Interviewer: The target is ferredoxin: MSTIIHFRDKCIGCNSCIEIAPEFWEMSKEDGKSKLKDSIDKKGIYQKKIHKIDLDKNKEATESCPVNCIQVID

The starting binder is: SPFMAAVVKVLLIFYYAGKARMAEAFLESQIEEQRGERERAKKLKTILRYIRGNRGNDAEIISFLERALKNQ

Predicted structure:
């Protein structure tokens, strides 16, 4: 199992992660930032466990983020 | 990233001067120069896509670039 970590406060609303991995990311209508679907909110840092089959797509989302607000931990 | 911060600062200088075409040309040349640096190129392309999607709205582009610089 691997973990996605989203530092949502740093998100600038570029939508790159949503385009790359729409199964995991969606746009929040409340503030225009990305939202990690079904994630656990720990004091503004969002976390989700994923299977290794989903690693590459979310790593691509990480690499495309201009502010490095996404991490994928194996 | 010092590199990303430097690029975003140059883009902001062009937009503050009303030189959107020069900002886009500079960013396009940086993407080509960084083609061997996969993560850098991807991040620059993300910024270019946002700029192209907001052409004519320099206020929104400036706001986006200022947020990007702040969060480097």
């Amino acid at each position: 199992m691997s973990t996605i970590i989203h530092f949502r406060d740093k998100c600038i609303g570029c939508n790159s992660c949503i385009e790359i991995a729409p199964e995991f990311w969606e746009m929040s209508k409340e503030d225009g930032k990305s939202k990690l679907k079904d994630s656990i909110d720990k004091k503004g840092i969002y976390q989700k466990k994923i299977h290794k089959i989903d690693l590459d797509k979310n790593k691509e989302a990480t690499e495309s983020c201009p502010v490095n607000c996404i991490q994928v931990i194996d | 990233s010092p590199f990303m911060a430097a690029v975003v600062k140059v883009l902001l200088i062009f937009y503050y001067a009303g030189k959107a075409r020069m900002a886009e040309a500079f960013l396009e040349s940086q993407i080509e120069e960084q083609r061997g640096e996969r993560e850098r190129a991807k991040k620059l392309k993300t910024i270019l896509r946002y700029i192209r999607g907001n052409r004519g709205n320099d206020a929104e582009i400036i706001s986006f670039l200022e947020r990007a610089l702040k969060n480097q």

Designer: All structures and binding effects here are inferred by computation, not observed.

Interviewer: Binder Phe64, in helix 4, rests against target Ile12 and Cys14, while Ala68 grazes target Ile12 and Val67. How does Phe64Leu with Ala68Gln look for binding?

Designer: Very poor: predicted binding deteriorates sharply, with no reliable placement. A smaller side chain at 64 and a polar one at 68 may both suit this hydrophobic patch badly.

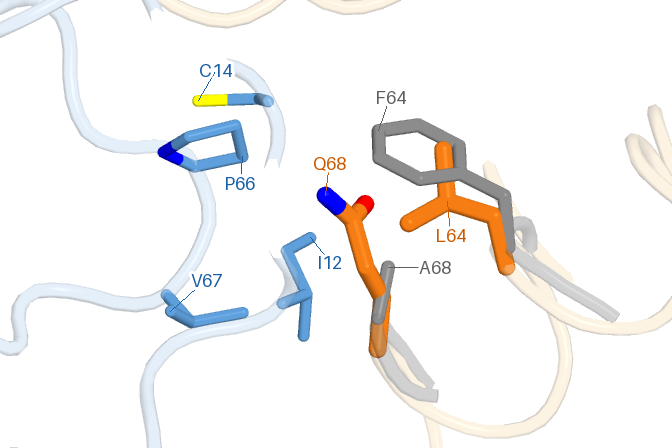
Phe64Leu and Ala68Gln overlaid on the earlier pose near target Ile12, Cys14 and Val67, with old side chains gray, new ones orange and target residues blue. In every panel, a dashed line is a polar contact in that particular model; the description keeps to bonds found in a majority of the models.

Interviewer: Val8, in helix 1, makes no lasting contact. Asn71, in helix 4, touches target Lys10 and Val67 and hydrogen-bonds to Lys10's backbone. What would you expect from Val8Thr with Asn71Gln?

Designer: Stronger binding, probably, so this becomes the reference. Thr8 makes no lasting contact either, and Gln71 keeps the packing but loses the hydrogen bond. The contacts don't explain the gain.

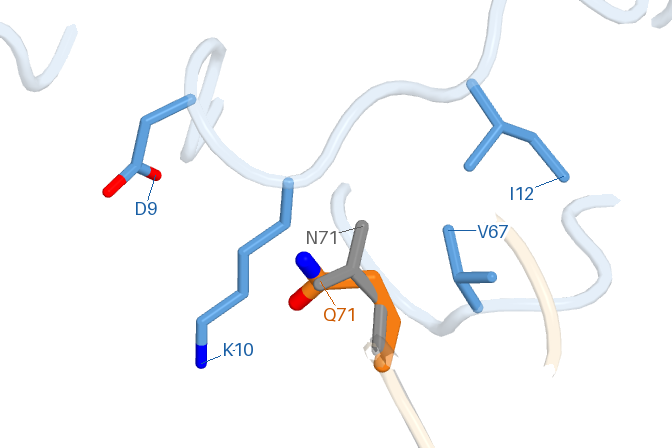
Asn71Gln near target Lys10 and Val67.

Interviewer: In helix 3, Glu39 presses against target Glu63, and Lys42 forms a salt bridge with it. Does binding get worse or better with Glu39Ile and Lys42Arg?

Designer: Better, most likely, and both carry forward. Ile39 still touches Glu63, and Arg42 keeps the bridge. Relief of repulsion between the glutamates is a plausible reason, though neither substitution is isolated.

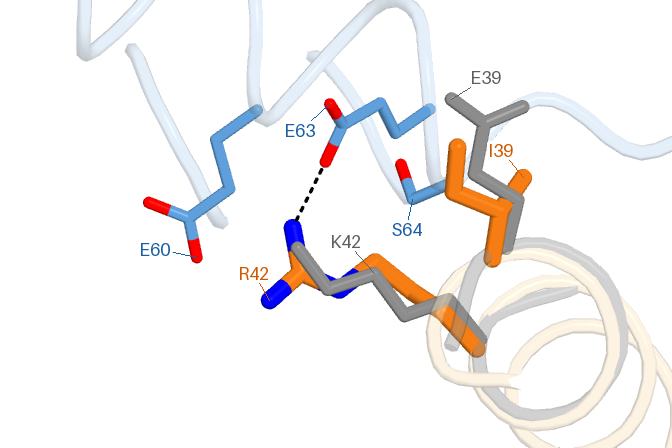
Glu39Ile and Lys42Arg near target Glu63.

Interviewer: Tyr50, in helix 3, lies against target Cys14, and Gln71 against target Lys10 and Val67. Is Tyr50Gln with Gln71Asn stronger or weaker than the reference?

Designer: Much weaker, by prediction, with no dependable pose. The starting binder accommodates Asn71, so I suspect the loss of the aromatic ring.

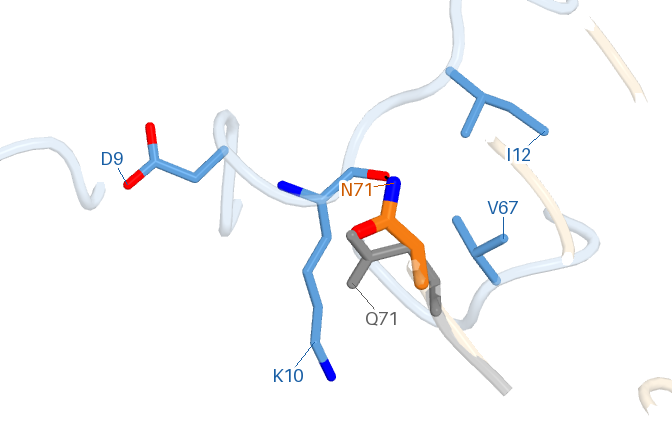
Gln71Asn near target Lys10 and Val67.

Interviewer: Arg42 pairs with target Glu63, and Tyr50 covers target Cys14. Briefly, how do Arg42Lys and Tyr50Trp change binding?

Designer: They boost predicted binding, giving a new reference. Lys42 keeps the salt bridge. Trp50 covers Cys14 and adds a hydrogen bond to target Gly13's backbone, while binder Lys43 gains one to target Cys65's backbone. Tryptophan's broad ring and NH donor may suit this loop, although the pair shares the credit.

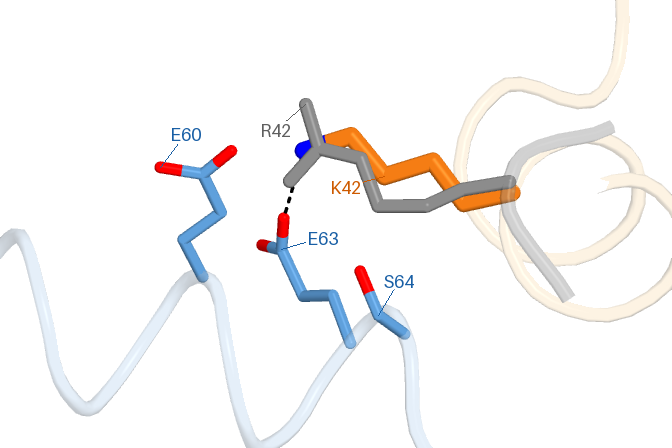
Arg42Lys near target Glu63.

Interviewer: Ile47, in helix 3, contacts target Pro66, and Phe64 contacts target Ile12 and Cys14. Does Ile47Thr with Phe64Lys strengthen or weaken the complex?

Designer: It weakens the modelled complex greatly, leaving no trustworthy placement. Both substitutions bring polarity to hydrophobic contacts, and burying lysine's charge could be especially costly.

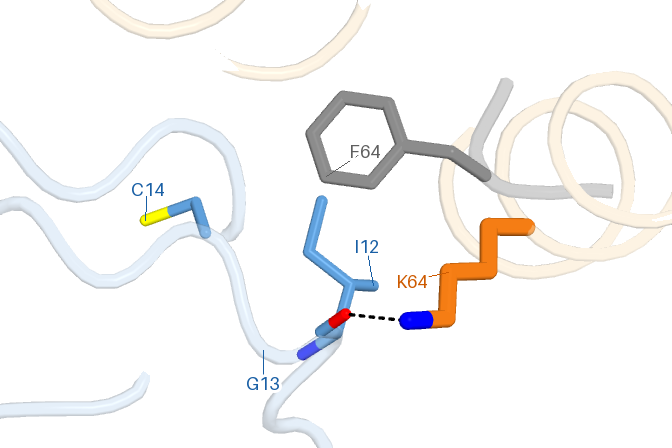
Phe64Lys near target Ile12 and Cys14.

Interviewer: With Ile47 on target Pro66 and Gln71 on target Lys10 and Val67, how does Ile47Gln with Gln71Met look?

Designer: Very poor; computed binding falls steeply. Both new residues keep the same partners, so the contacts offer little explanation. A polar amide may be a poor match for proline's ring.

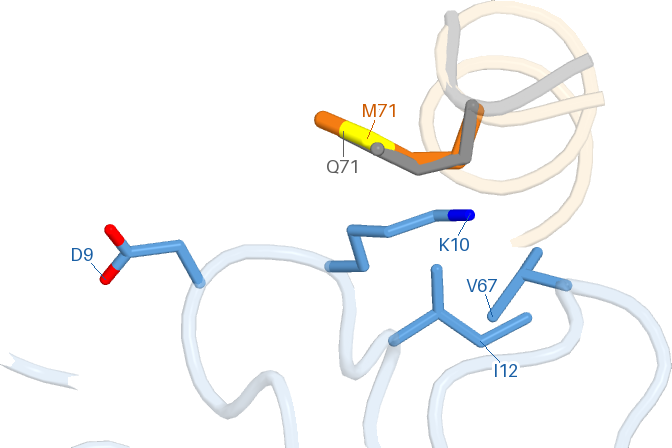
Gln71Met near target Lys10 and Val67.

Interviewer: Arg38, in helix 3, bridges to target Glu63. Arg67, in helix 4, lies along target Ile12 and hydrogen-bonds to its backbone. What would you expect from Arg38His with Arg67Met?

Designer: Weaker binding, likely. His38 loses steady contact and Met67 only brushes Ile12, though binder Thr46 now touches target Ser16. Losing both arginines' polar interactions probably outweighs that addition.

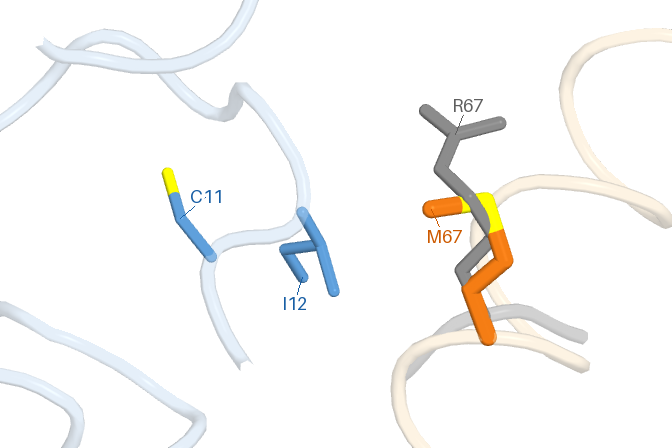
Arg67Met near target Cys11 and Ile12.

Interviewer: Arg49, in helix 3, forms a salt bridge with target Glu19, and Ala68 skims target Ile12 and Val67. Worse or better with Arg49Glu and Ala68Phe?

Designer: Far worse, most likely. Glu49 puts a negative charge beside Glu19. Phe68 meets target Ile12, Pro66 and Val67, and binder Gln71 gains a hydrogen bond to target Lys10's backbone. But binder Lys43 and Gln72 lose their bonds to target Cys65 and Pro66 respectively, and Arg67 loses its packing on Ile12. Repulsion and crowding could both contribute.

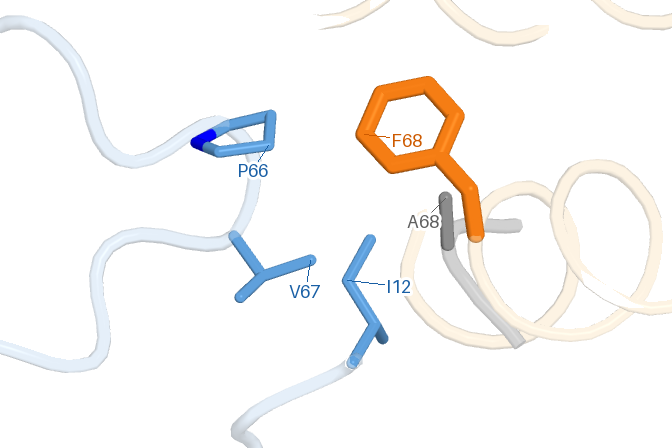
Ala68Phe near target Ile12, Pro66 and Val67.

Interviewer: Lys43, in helix 3, hydrogen-bonds to target Asn68 and the backbones of target Glu63 and Cys65. Like Ile47, it touches target Pro66. Is Lys43Glu with Ile47Met stronger or weaker?

Designer: Much weaker in the prediction, without a convincing pose. Glutamate cannot replace lysine as a donor to backbone carbonyls and may repel Glu63. Methionine's share is unclear.

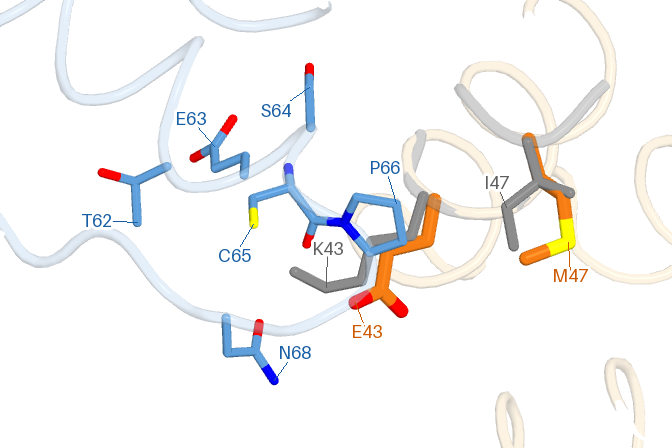
Lys43Glu and Ile47Met overlaid on the earlier pose near target Glu63, Cys65, Pro66 and Asn68.

Interviewer: Arg67 holds target Ile12 by packing and a hydrogen bond, while Gln71 touches target Lys10 and Val67. How do Arg67His and Gln71Glu change binding?

Designer: They erode predicted binding severely. Both keep their packing, but His67 lacks the hydrogen bond, perhaps for want of reach. Glu71 forms no salt bridge with Lys10 to compensate.

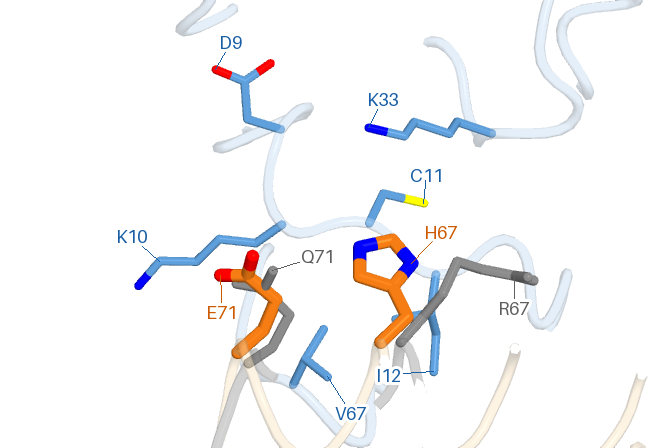
Arg67His and Gln71Glu near target Lys10, Ile12 and Val67.

Interviewer: Lys42 pairs with target Glu63, and Gln71 leans on target Lys10 and Val67. Does Lys42Arg with Gln71Asp strengthen or weaken the complex?

Designer: It weakens it greatly in the model, and the placement becomes uncertain. An earlier reference accommodates Arg42, so suspicion falls on the short, charged aspartate beside hydrophobic Val67.

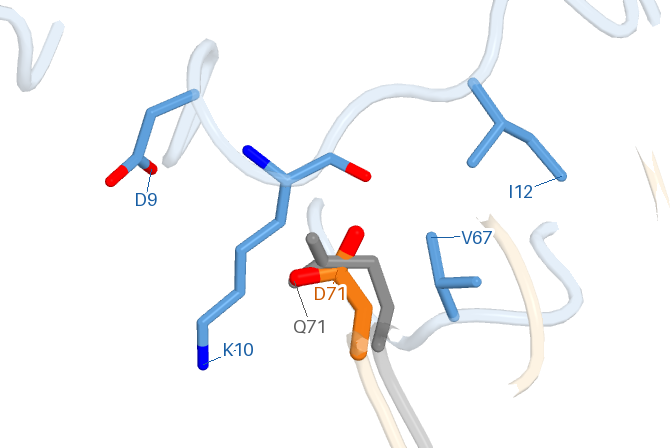
Gln71Asp near target Lys10 and Val67.

Interviewer: Ile39 touches target Glu63, and Arg67 bonds to target Ile12's backbone. How does Ile39Val with Arg67Met look?

Designer: Poor; predicted binding declines. Both retain their packing, and binder Thr46 again picks up target Ser16. Methionine cannot donate arginine's hydrogen bond, which may account for the decline.

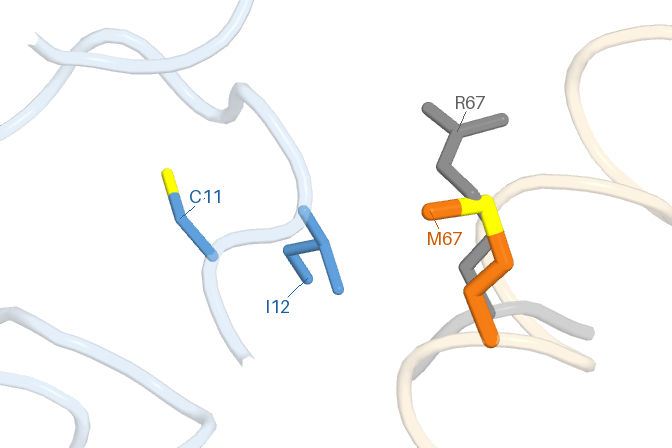
Arg67Met near target Cys11 and Ile12.

Interviewer: Lys43 bonds to target Glu63, Cys65 and Asn68. Thr46, on the same helix, touches target Cys14 and Pro66 and hydrogen-bonds to target Ser64's backbone. What would you expect from Lys43Arg with Thr46Asn?

Designer: Much weaker binding, likely, with no credible pose. The positive charge survives, so shape may matter: arginine is bulkier, and asparagine lacks threonine's methyl and hydroxyl groups.

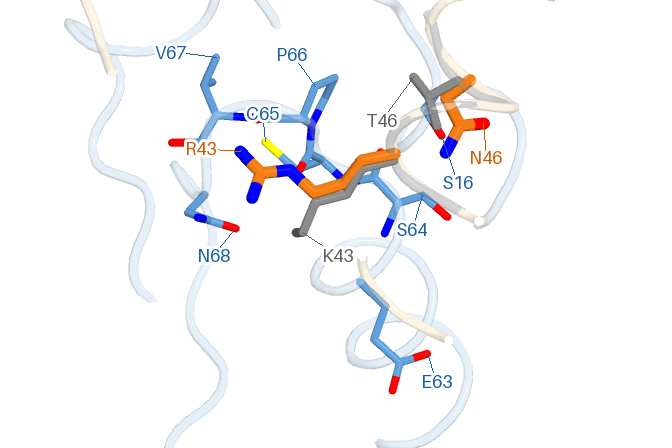
Lys43Arg and Thr46Asn overlaid on the earlier pose near target Glu63, Ser64, Cys65 and Pro66.

Interviewer: Arg49 pairs with target Glu19, and the terminal Gln72 hydrogen-bonds to target Pro66's backbone. Worse or better with Arg49Gly and Gln72Lys?

Designer: Far worse, most likely. Neither new residue keeps steady contact, though binder Lys43 gains packing on target Glu63. The lost polar links probably matter, and glycine may also loosen helix 3.

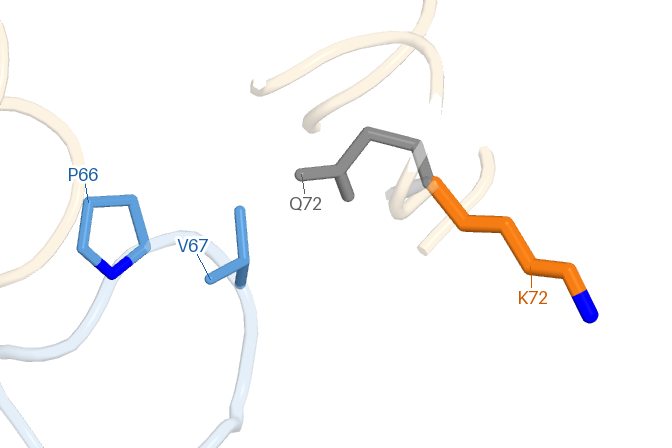
Gln72Lys near target Pro66 and Val67.

Interviewer: Ile39 sits against target Glu63, and Phe64 against target Ile12 and Cys14. Is Ile39Ala with Phe64Lys stronger or weaker?

Designer: Predicted to be much weaker, with no reliable placement. Every candidate replacing Phe64 fares this way, suggesting the ring matters, though each carries a second substitution.

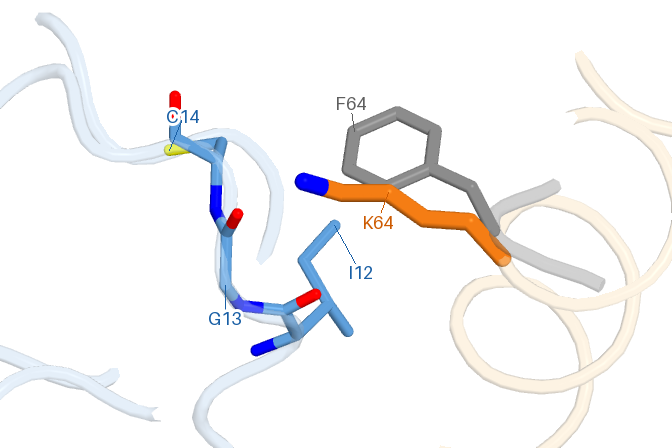
Phe64Lys overlaid on the earlier pose near target Ile12 and Cys14.

Interviewer: Arg67 bonds to target Ile12, and Gln71 contacts target Lys10 and Val67. How do Arg67Met and Gln71Met change binding?

Designer: They erode computed binding sharply. Packing persists, but the hydrogen bond to Ile12 disappears. The other Met67 candidates lose less, hinting that Met71 adds a cost the contacts don't reveal.

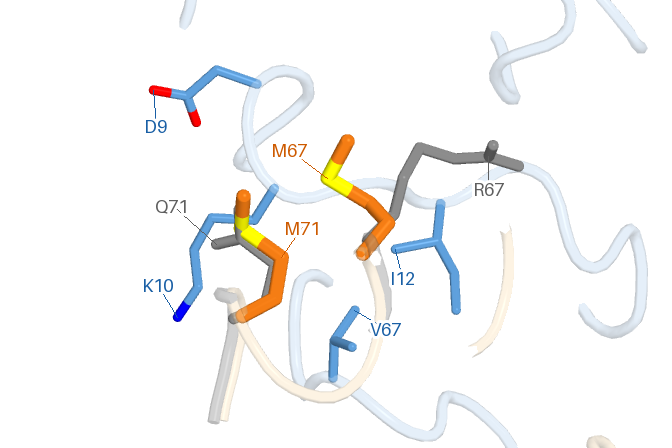
Arg67Met and Gln71Met near target Lys10, Ile12 and Val67.

Interviewer: Which design is best overall?

Designer: The reference carrying Val8Thr, Glu39Ile, Tyr50Trp and Asn71Gln, with position 42 back to lysine. It is predicted to bind far better than the start, with a confidently modelled interface.

Its sequence is: SPFMAAVTKVLLIFYYAGKARMAEAFLESQIEEQRGERIRAKKLKTILRWIRGNRGNDAEIISFLERALKQQ

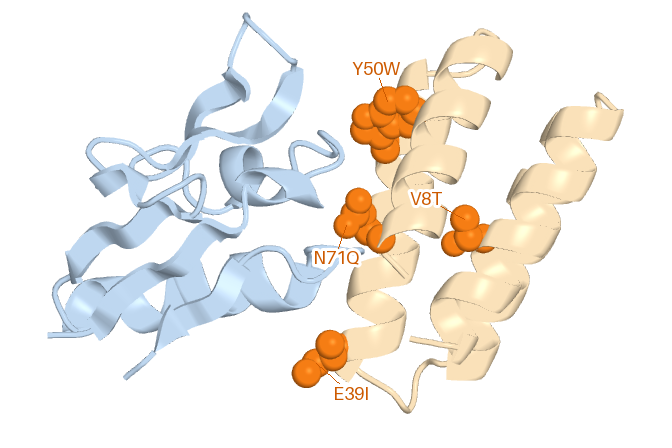
The final complex, with the target pale blue, the binder pale orange and side chains differing from the start as orange spheres.

Interviewer: What does this target want from a binder?

Designer: The predictions favor positive charges on helix 3 facing the target's acids: Arg38 and Lys42 toward Glu63, and Arg49 toward Glu19, with uncharged Ile39 alongside. They favor hydrophobic cover from Ile47, Trp50 and Phe64 over the target's Pro66, Cys14 and Ile12. Binder Lys43, Thr46, Trp50, Arg67 and Gln72 supply hydrogen bonds to the target's backbone, and neutral, polar Gln71 suits target Lys10 and Val67.

They argue against acids at binder positions 39, 43, 49 and 71, polar replacements at 47 and 64, anything bulkier than alanine at 68, and giving up the ring at 50 or the arginine at 67. Because the substitutions come in pairs, each single-position preference remains an inference.